# An antibody Fv against a DUF2769 domain-containing protein

The site on this DUF2769 domain-containing protein from Methanomicrobiales posed a mixed chemical problem. Lysines, which are costly to remove from water, lay beside hydrophobic side chains and a loop with exposed backbone groups. Every structure and binding effect described here was predicted by computation rather than measured.

Target sequence: MFESGKPPAVEITDENKEICRKYCTICQNYKKHDLGRNEPKELFCGCGASSAQNMKEIGCFCPACPLFTKYHLRGGYYCVRR

Starting Fv: VH: QVQLVQSGAEVKKPGASVKVSCKASGYTSDYYADHWVRQAPGQGLEWMGYIMSLLGYTKYNEKFKGKATMTSDTSASTAYMELSSLRSDDTAVYYCARSDDLSDYDLYYWGQGTTVTVSS VL: DIVMTQSPSTLSASVGDRVTITCKASQSINQYAAWYQQKPGKAPKLLISDTDKLQSGVPSRFSGSGSGTEFTLTISSLQPDDFATYFCQQNKKEPVTFGQGTKLEIK

Computed backbone of the complex, before any changes:
């Protein structure tokens, strides 16, 4: 019996990166922690959490991002290392 | 320089609803959240949630889900908070507040408060 | 939810005194504590953000310190304008929470 209903992994494409640049760059954590100067720089829901430290878990924009619906993501805060 | 001006005091009976408005004026960036904070008589501050009208996104404190509904009219620079099925323990001052434009969620700008009194 | 616990609940002091108000978080909030002043019938006023960053227009006699779970607000020499209620706030994690308040009264 194969487990079904798992959302697909977010594809690392130029299209998805462009969407990410419109939504993540205005996000509180992105600006406050200068995430563009860390790795990964963008598309955290596909590339994994940023290397930045001491980030907040408040005011996440992920639920408003088109990738959230497209890939059936849950929770948010993909930029935050846990 | 942002100013937040709220609608006037309201007296309601239990079971009714009330809609409080918060009109913003002055310079601001496109990136803001309008927060609502409640203070019952002689009590501390309770965060109710926020609305990010630019993104159409609302986040509620679980305590107030089903009680509060936050909306906005961006063309009028006005945020709204509606309380439903009012009870006497909903009597409080309700503040709107706005963070600075770059997302610290420290509440820099506050409305004057709207007193909602729920009594029989 | 992160609980913010202030002490003392009420503080009596005289003009010229140095006072300290403390706030404890139920889990680490890193440096993400803020302090507000509220006078009767008025909205709260932000004094300090990110533990120790004094807001524009706030007198330099106000200062903040701490990290992790313990934070303090200090007024180095009380002025008559400082008698008010003070609240700490964490904004590290939703839901945003406030301390219960400390009322600073004239002795």
């Amino acid at each position: 019996m194969f487990e079904s209903g798992k959302p697909p992994a977010v594809e690392i494409t130029d299209e998805n990166k462009e969407i990410c640049r419109k939504y993540c760059t205005i996000c509180q954590n992105y600006k406050k922690h200068d995430l563009g100067r860390n790795e990964p720089k963008e598309l955290f829901c596909g590339c994994g959490a940023s290397s930045a430290q001491n980030m907040k878990e408040i005011g996440c924009f992920c639920p408003a991002c088109p990738l959230f619906t497209k890939y059936h993501l849950r929770g948010g805060y993909y930029c935050v290392r846990r | 320089q942002v100013q937040l001006v709220q609608s006037g005091a309201e007296v309601k009976k239990p079971g009714a609803s009330v809609k409080v408005s918060c009109k913003a004026s002055g310079y601001t960036s496109d990136y803001y959240a309008d927060h609502w904070v409640r203070q019952a008589p002689g009590q501390g501050l309770e965060w109710m949630g926020y609305i990010m009208s630019l993104l159409g996104y609302t986040k509620y404190n679980e305590k107030f889900k089903g009680k509060a509904t936050m909306t906005s009219d961006t063309s009028a620079s006005t945020a709204y908070m509606e309380l439903s099925s009012l009870r006497s323990d909903d009597t409080a001052v309700y503040y709107c507040a706005r963070s600075d434009d770059l997302s610290d969620y420290d509440l820099y700008y506050w409305g004057q408060g709207t007193t909602v009194t729920v009594s029989s | 939810d992160i609980v913010m616990t202030q002490s003392p609940s009420t503080l009596s002091a005289s003009v010229g005194d140095r006072v300290t108000i403390t706030c404890k978080a139920s889990q680490s909030i890193n440096q993400y504590a803020a302090w507000y002043q509220q006078k009767p019938g008025k909205a709260p006023k932000l004094l300090i953000s990110d533990t120790d960053k004094l807001q524009s227009g706030v007198p330099s006699r106000f200062s903040g310190s701490g990290s992790g779970t313990e934070f303090t607000l200090t007024i180095s020499s009380l002025q008559p304008d400082d008698f008010a209620t003070y609240f700490c706030q964490q904004n590290k994690k939703e839901p945003v929470t406030f301390g219960q308040g400390t009322k600073l009264e004239i002795k």

The prefixes H: and L: mark the binder's heavy and light chains, each numbered sequentially, and target residues have no prefix. Each variant was made from the best design so far, the incumbent, and its substitutions were carried forward only where stated.

## CDR-L3 and its neighbours

The complex bearing arginine in place of L:Lys93, in CDR-L3, was predicted to be about as tight as the starting one. Arginine kept the lysine's packing against Glu57 and added a salt bridge, which apparently offered little.

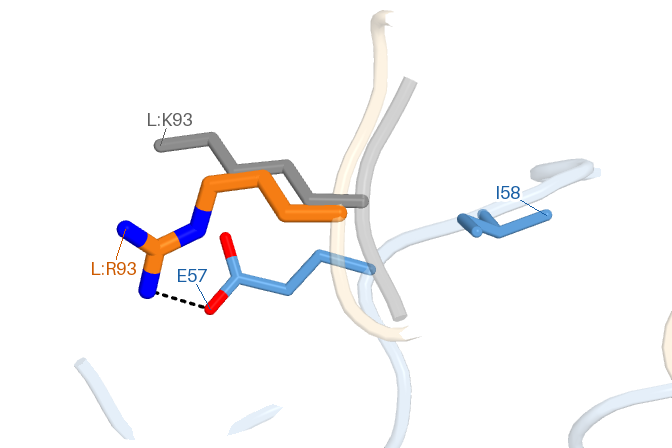
Arginine (orange) in place of L:Lys93 (gray), with target Glu57 and Ile58 (blue). Here and below, any dashes link polar atoms that lie close in one sampled model; the text follows the consensus of the predictions, so the two can differ.

With tyrosine in place of L:Asn91, predicted affinity moved sharply downward. Asparagine had hydrogen-bonded to Lys56, whereas the variant could not be placed reliably on the target. The ring may have been too large for this position.

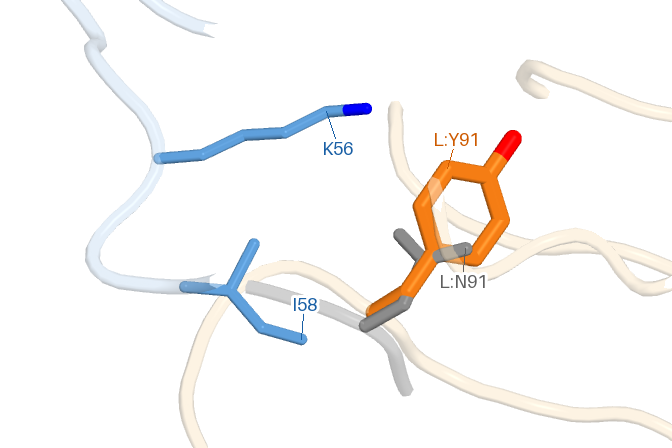
Tyrosine in place of L:Asn91, with target Lys56 and Ile58.

With histidine in place of H:Tyr105, glutamate in place of L:Asn91, tyrosine in place of L:Lys93 and phenylalanine in place of L:Glu94, the modelled interaction suffered greatly. The original residues had contacted Gln28 and the loop from Lys56 to Gly59. No dependable binding geometry emerged, and no single substitution could be blamed.

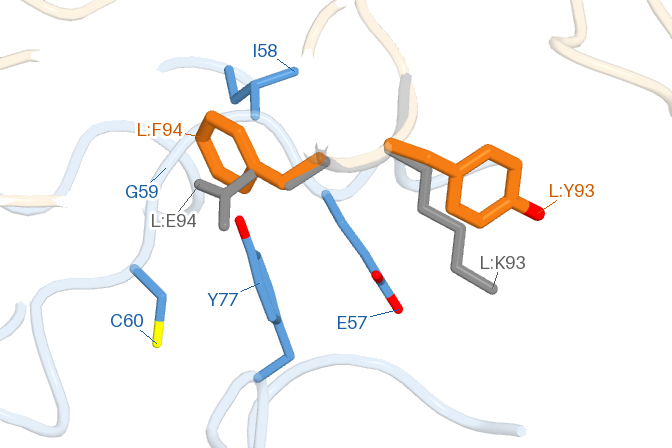
Phenylalanine in place of L:Glu94 and tyrosine in place of L:Lys93, with target Glu57, Ile58 and Gly59.

Relative to the incumbent, a variant with phenylalanine in place of H:Tyr105, tyrosine in place of L:Asn30, glutamine in place of L:Lys92 and aspartate in place of L:Glu94 was predicted to bind better. It became the incumbent.

In CDR-H3, H:Phe105 stayed against Ile58 and Gly59 but left Gln28. In CDR-L1, L:Tyr30 touched Asn54 without the former hydrogen bond. L:Gln92 gained a hydrogen bond to the Met55 backbone, while L:Asp94 lost one to the Gly59 backbone. Elsewhere, H:Met52 left Gly59 and H:Asp104 lost its salt bridge with Lys32. These changes, mostly losses, did not readily explain the gain.

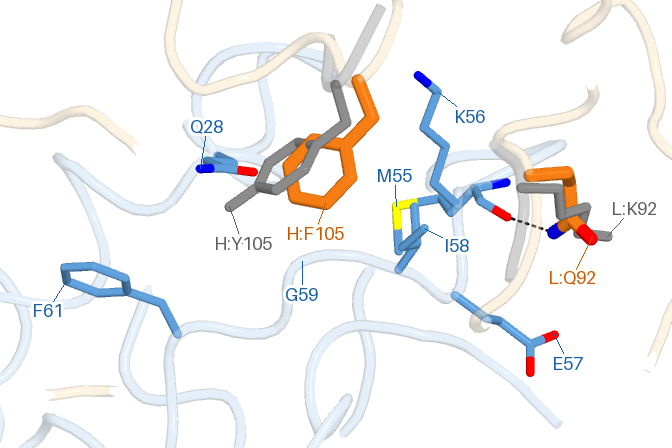
Phenylalanine in place of H:Tyr105 and glutamine in place of L:Lys92, with target Gln28 and Met55 through Gly59.

The complex bearing tyrosine in place of L:Asp94 was predicted to be far looser than the incumbent's. Aspartate had rested against Ile58 while its backbone bonded to that of Glu57. The variant's placement was uncertain, but a bulky ring could have disrupted this close approach.

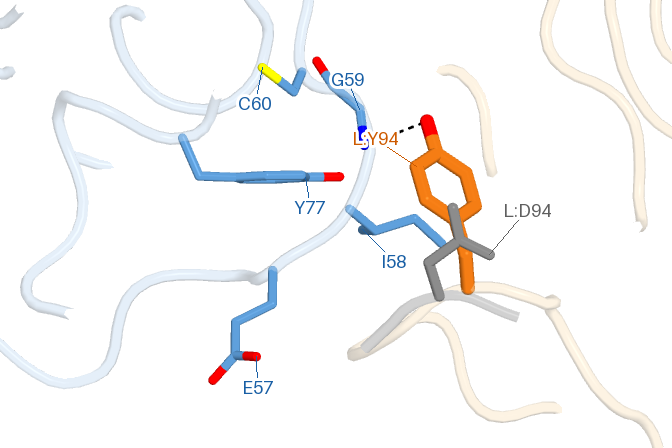
Tyrosine in place of L:Asp94, with target Glu57, Ile58 and Tyr77.

With phenylalanine in place of L:Val96, computed affinity fell steeply. Valine had touched Ile58, and the variant gave no reliable complex, suggesting too little room for a ring.

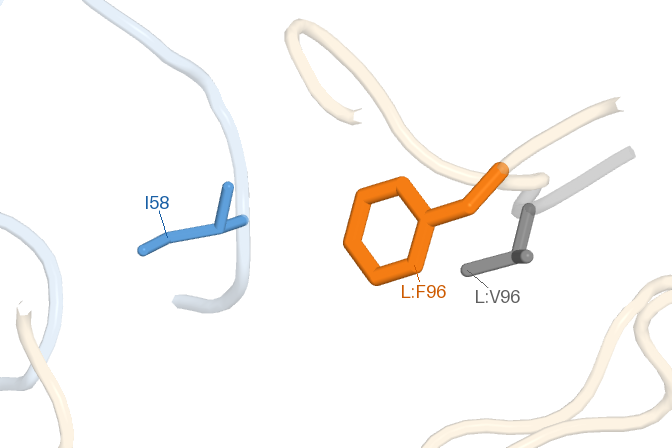
Phenylalanine in place of L:Val96, with target Ile58.

With valine in place of H:Tyr31, glutamine in place of H:Ser103, tryptophan in place of L:Gln92 and leucine in place of L:Val96, the predicted interaction suffered severely. The replaced heavy-chain residues had met Ile26, Gln28 and Lys31, and the light-chain pair Met55, Glu57 and Ile58. Crowding in CDR-L3 was plausible, but without a trustworthy structure the cause remained open.

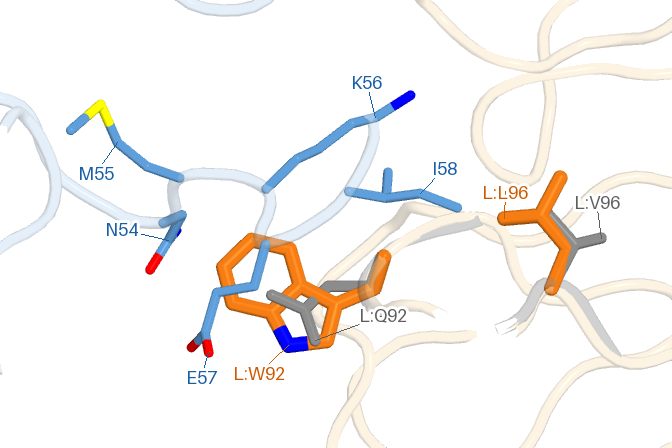
Tryptophan in place of L:Gln92 and leucine in place of L:Val96, overlaid on the earlier design's pose, with target Asn54 through Ile58.

## CDR-H2 and the light-chain loops

Relative to the incumbent, the variant with alanine in place of H:Tyr57 was expected to bind about the same. This CDR-H2 tyrosine had lain against Pro63, and alanine made no lasting contact, so that packing appeared dispensable.

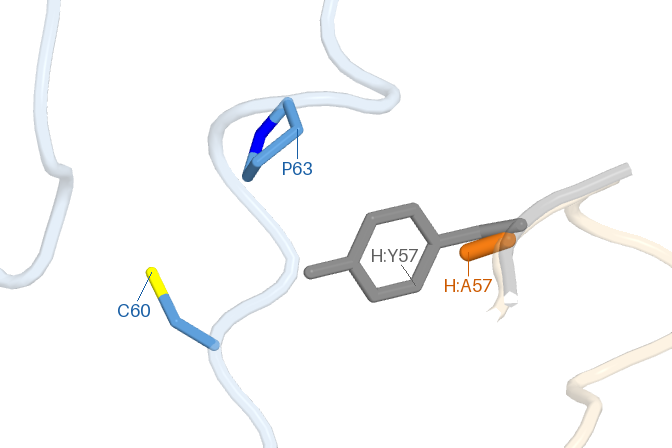
Alanine in place of H:Tyr57, with target Cys60 and Pro63.

The complex bearing lysine in place of L:Gln92 was modelled as little different in strength from the incumbent's. Lysine kept the hydrogen bonds to the Met55 and Glu57 backbones and added a salt bridge with Glu57. This reversion suggested that glutamine had not been essential to the earlier gain.

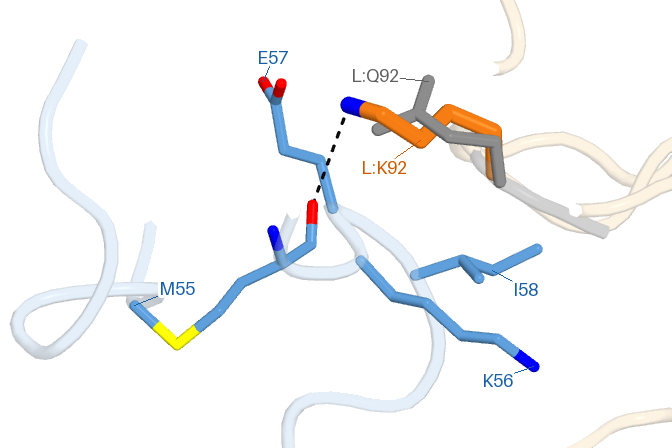
Lysine in place of L:Gln92, with target Met55 and Glu57.

With isoleucine in place of L:Asp94, predicted affinity dropped sharply. The backbone bond to Glu57 and the packing against Ile58 both persisted, so the contacts did not explain the loss. Together with the tyrosine result, it suggested a preference for an acidic side chain over a hydrophobic one.

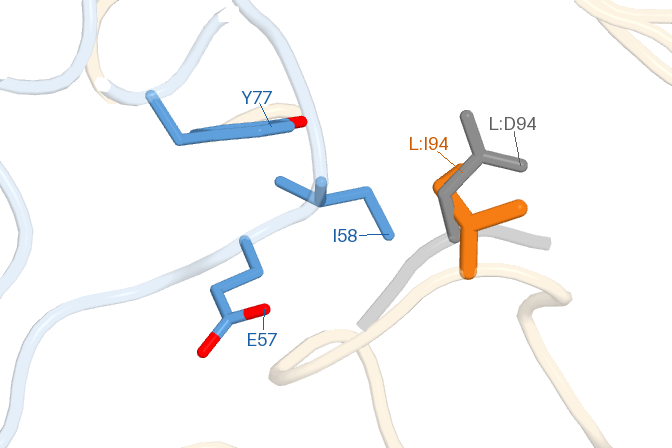
Isoleucine in place of L:Asp94, with target Glu57, Ile58 and Tyr77.

With histidine in place of L:Tyr32, in CDR-L1, the computed interaction suffered. Tyrosine had lain against Lys32 and Lys56 and hydrogen-bonded to the Asn54 backbone. Histidine kept only the Lys56 contact, probably for lack of reach. L:Lys93 also left Glu57, and a new salt bridge between H:Asp101 and Lys31 apparently did not compensate.

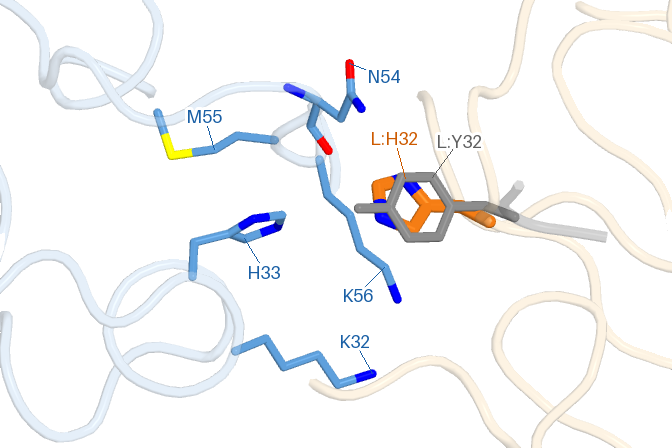
Histidine in place of L:Tyr32, with target Lys32, Asn54 and Lys56.

## CDR-H3 and surrounding positions

Compared with the incumbent, the variant with histidine in place of H:Phe105 was predicted to bind worse. Histidine touched Ile58 but no longer Gly59, and Lys56 exchanged its hydrogen bond with L:Asn91 for a salt bridge with H:Asp104. The smaller, polar ring probably covered this nonpolar patch less well.

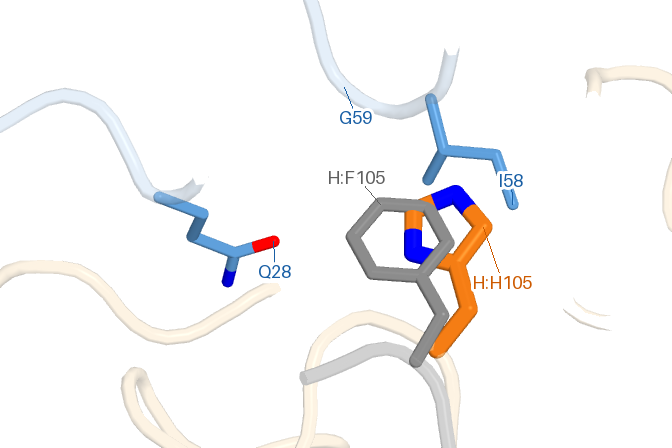
Histidine in place of H:Phe105, with target Gln28, Ile58 and Gly59.

The complex bearing tyrosine in place of H:Ser103 was computed to be about as tight as the incumbent's. Serine had touched Gln28 and Lys31. Tyrosine met Gln28 and Phe61 and made a backbone hydrogen bond to Gln28, apparently an even trade.

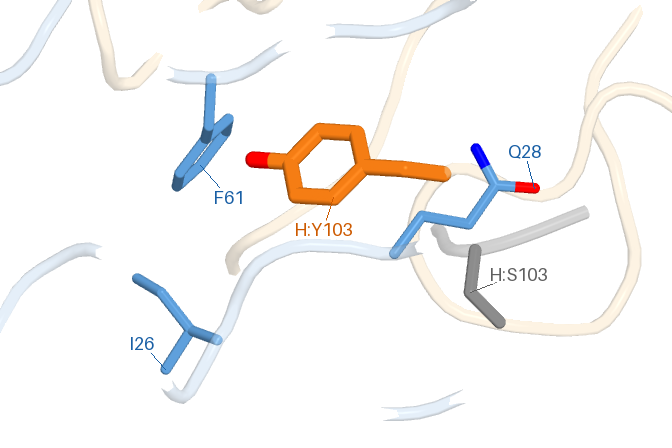
Tyrosine in place of H:Ser103, with the old binder overlaid on the new pose beside target Ile26, Gln28 and Phe61.

With valine in place of H:Tyr57, glutamine in place of H:Leu102, threonine in place of H:Phe105 and histidine in place of L:Lys93, modelled affinity moved downward. Yet H:Val57 reached Ala64, H:Trp47 met Ile58 and H:Met52 regained Gly59. Hydrogen bonds also linked H:Gln102 to Gln28, H:Thr105 to Lys56 and L:His93 to Glu57. Losing the ring over Gly59 may have outweighed these additions, although its effect was not isolated.

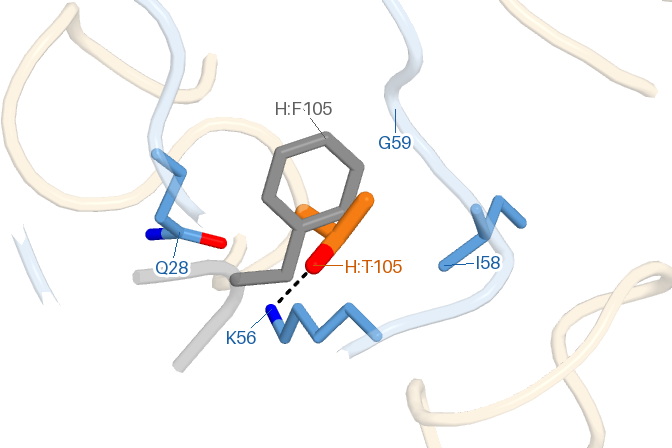
Threonine in place of H:Phe105, with target Lys56, Ile58 and Gly59.

With aspartate in place of H:Tyr31, serine in place of L:Asp52, glutamate in place of L:Asp94 and proline in place of L:Val96, the predicted interaction was essentially unaffected. H:Asp31 gave up Ile26 and only grazed Lys31, while L:Ser52, like its predecessor, made no stable contact. L:Glu94 restored the bond to the Gly59 backbone, and L:Pro96 stayed against Ile58. H:Asp101 paired with Lys31, while L:Asn91 lost its bond to Lys56. Gains and losses may have cancelled.

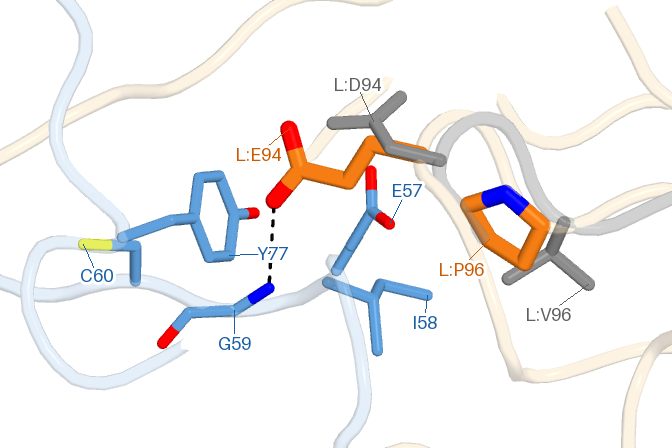
Glutamate in place of L:Asp94 and proline in place of L:Val96, with target Glu57, Ile58 and Gly59.

Relative to the incumbent, the variant with serine in place of H:Leu102 was predicted to bind similarly. Leucine had only brushed Gln28 and serine held no contact, so there was probably little to lose.

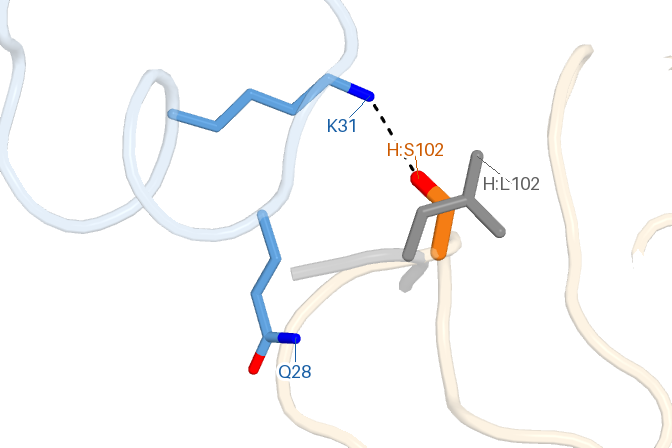
Serine in place of H:Leu102, with target Gln28 and Lys31.

## CDR-L3 and CDR-H1

The complex bearing aspartate in place of L:Asn91 was predicted to be tighter, and this variant became the incumbent. The hydrogen bond to Lys56 became a salt bridge. H:Tyr50 gained contact with Phe61, H:Leu55 with Tyr23 and H:Tyr57 with Ala64, while L:Val96 left Ile58. Aspartate probably suited the position because it added a complementary charge without added bulk. The longer glutamate had been tried only alongside other substitutions.

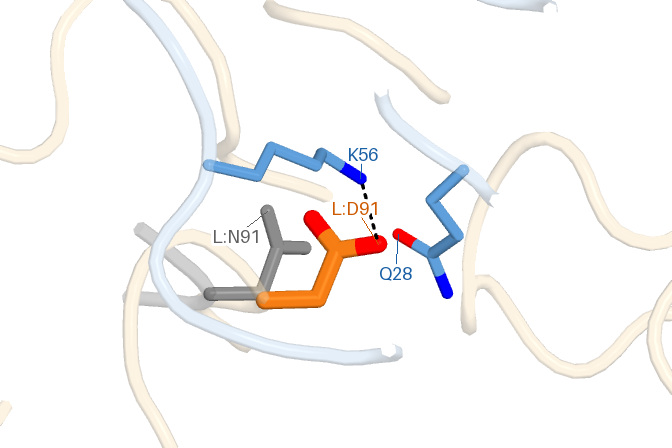
Aspartate in place of L:Asn91, with target Gln28 and Lys56.

With glutamate in place of H:Tyr31, in CDR-H1, predicted affinity moved upward, and the substitution was kept. Glutamate preserved the packing against Ile26 and added a salt bridge with Lys31. Its extra methylene may have allowed both, where the earlier aspartate managed neither. H:Leu102 gained a backbone hydrogen bond to Gln28 and H:Ser103 met Lys32, while the intermittent salt bridge between H:Asp104 and Lys32 was lost.

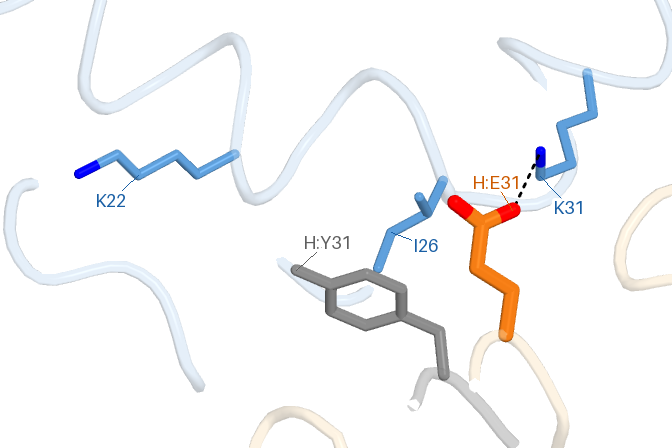
Glutamate in place of H:Tyr31, with target Lys22, Ile26 and Lys31.

## The whole interface

That variant was the best overall, with a confidently modelled interface and far better predicted binding than the start. It carried H:Glu31, H:Phe105, L:Tyr30, L:Asp91, L:Gln92 and L:Asp94.

Final Fv: VH: QVQLVQSGAEVKKPGASVKVSCKASGYTSDEYADHWVRQAPGQGLEWMGYIMSLLGYTKYNEKFKGKATMTSDTSASTAYMELSSLRSDDTAVYYCARSDDLSDFDLYYWGQGTTVTVSS VL: DIVMTQSPSTLSASVGDRVTITCKASQSIYQYAAWYQQKPGKAPKLLISDTDKLQSGVPSRFSGSGSGTEFTLTISSLQPDDFATYFCQQDQKDPVTFGQGTKLEIK

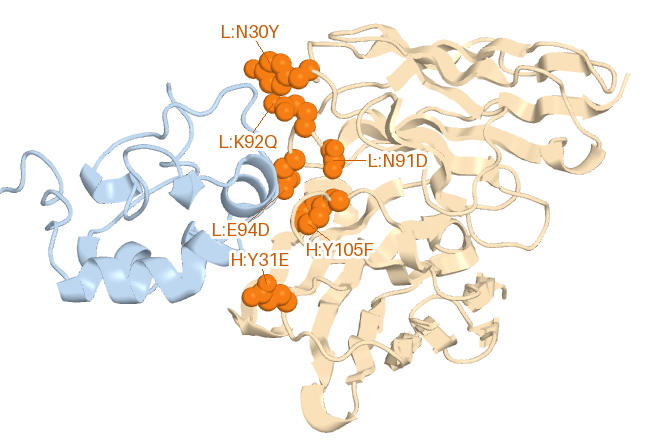
The final complex, with the target pale blue, the binder pale orange and side chains that differ from the start as orange spheres.

The predictions favored acidic side chains sized to reach the target's lysines: aspartate at L:91 for Lys56 and glutamate at H:31 for Lys31. L:Asp50 likewise paired with Lys32, though it was never varied. They also favored phenylalanine at H:105 over Ile58 and Gly59, tyrosine at L:32 against Lys32 and Lys56, and an acidic residue at L:94, where CDR-L3 met the Glu57 backbone.

The predictions disfavored aromatic rings at L:91, L:94 and L:96, isoleucine at L:94, and histidine at L:32 or H:105. Single substitutions at H:57, H:102 and H:103 made little difference, and extra salt bridges to Glu57 from L:92 or L:93 brought no computed benefit.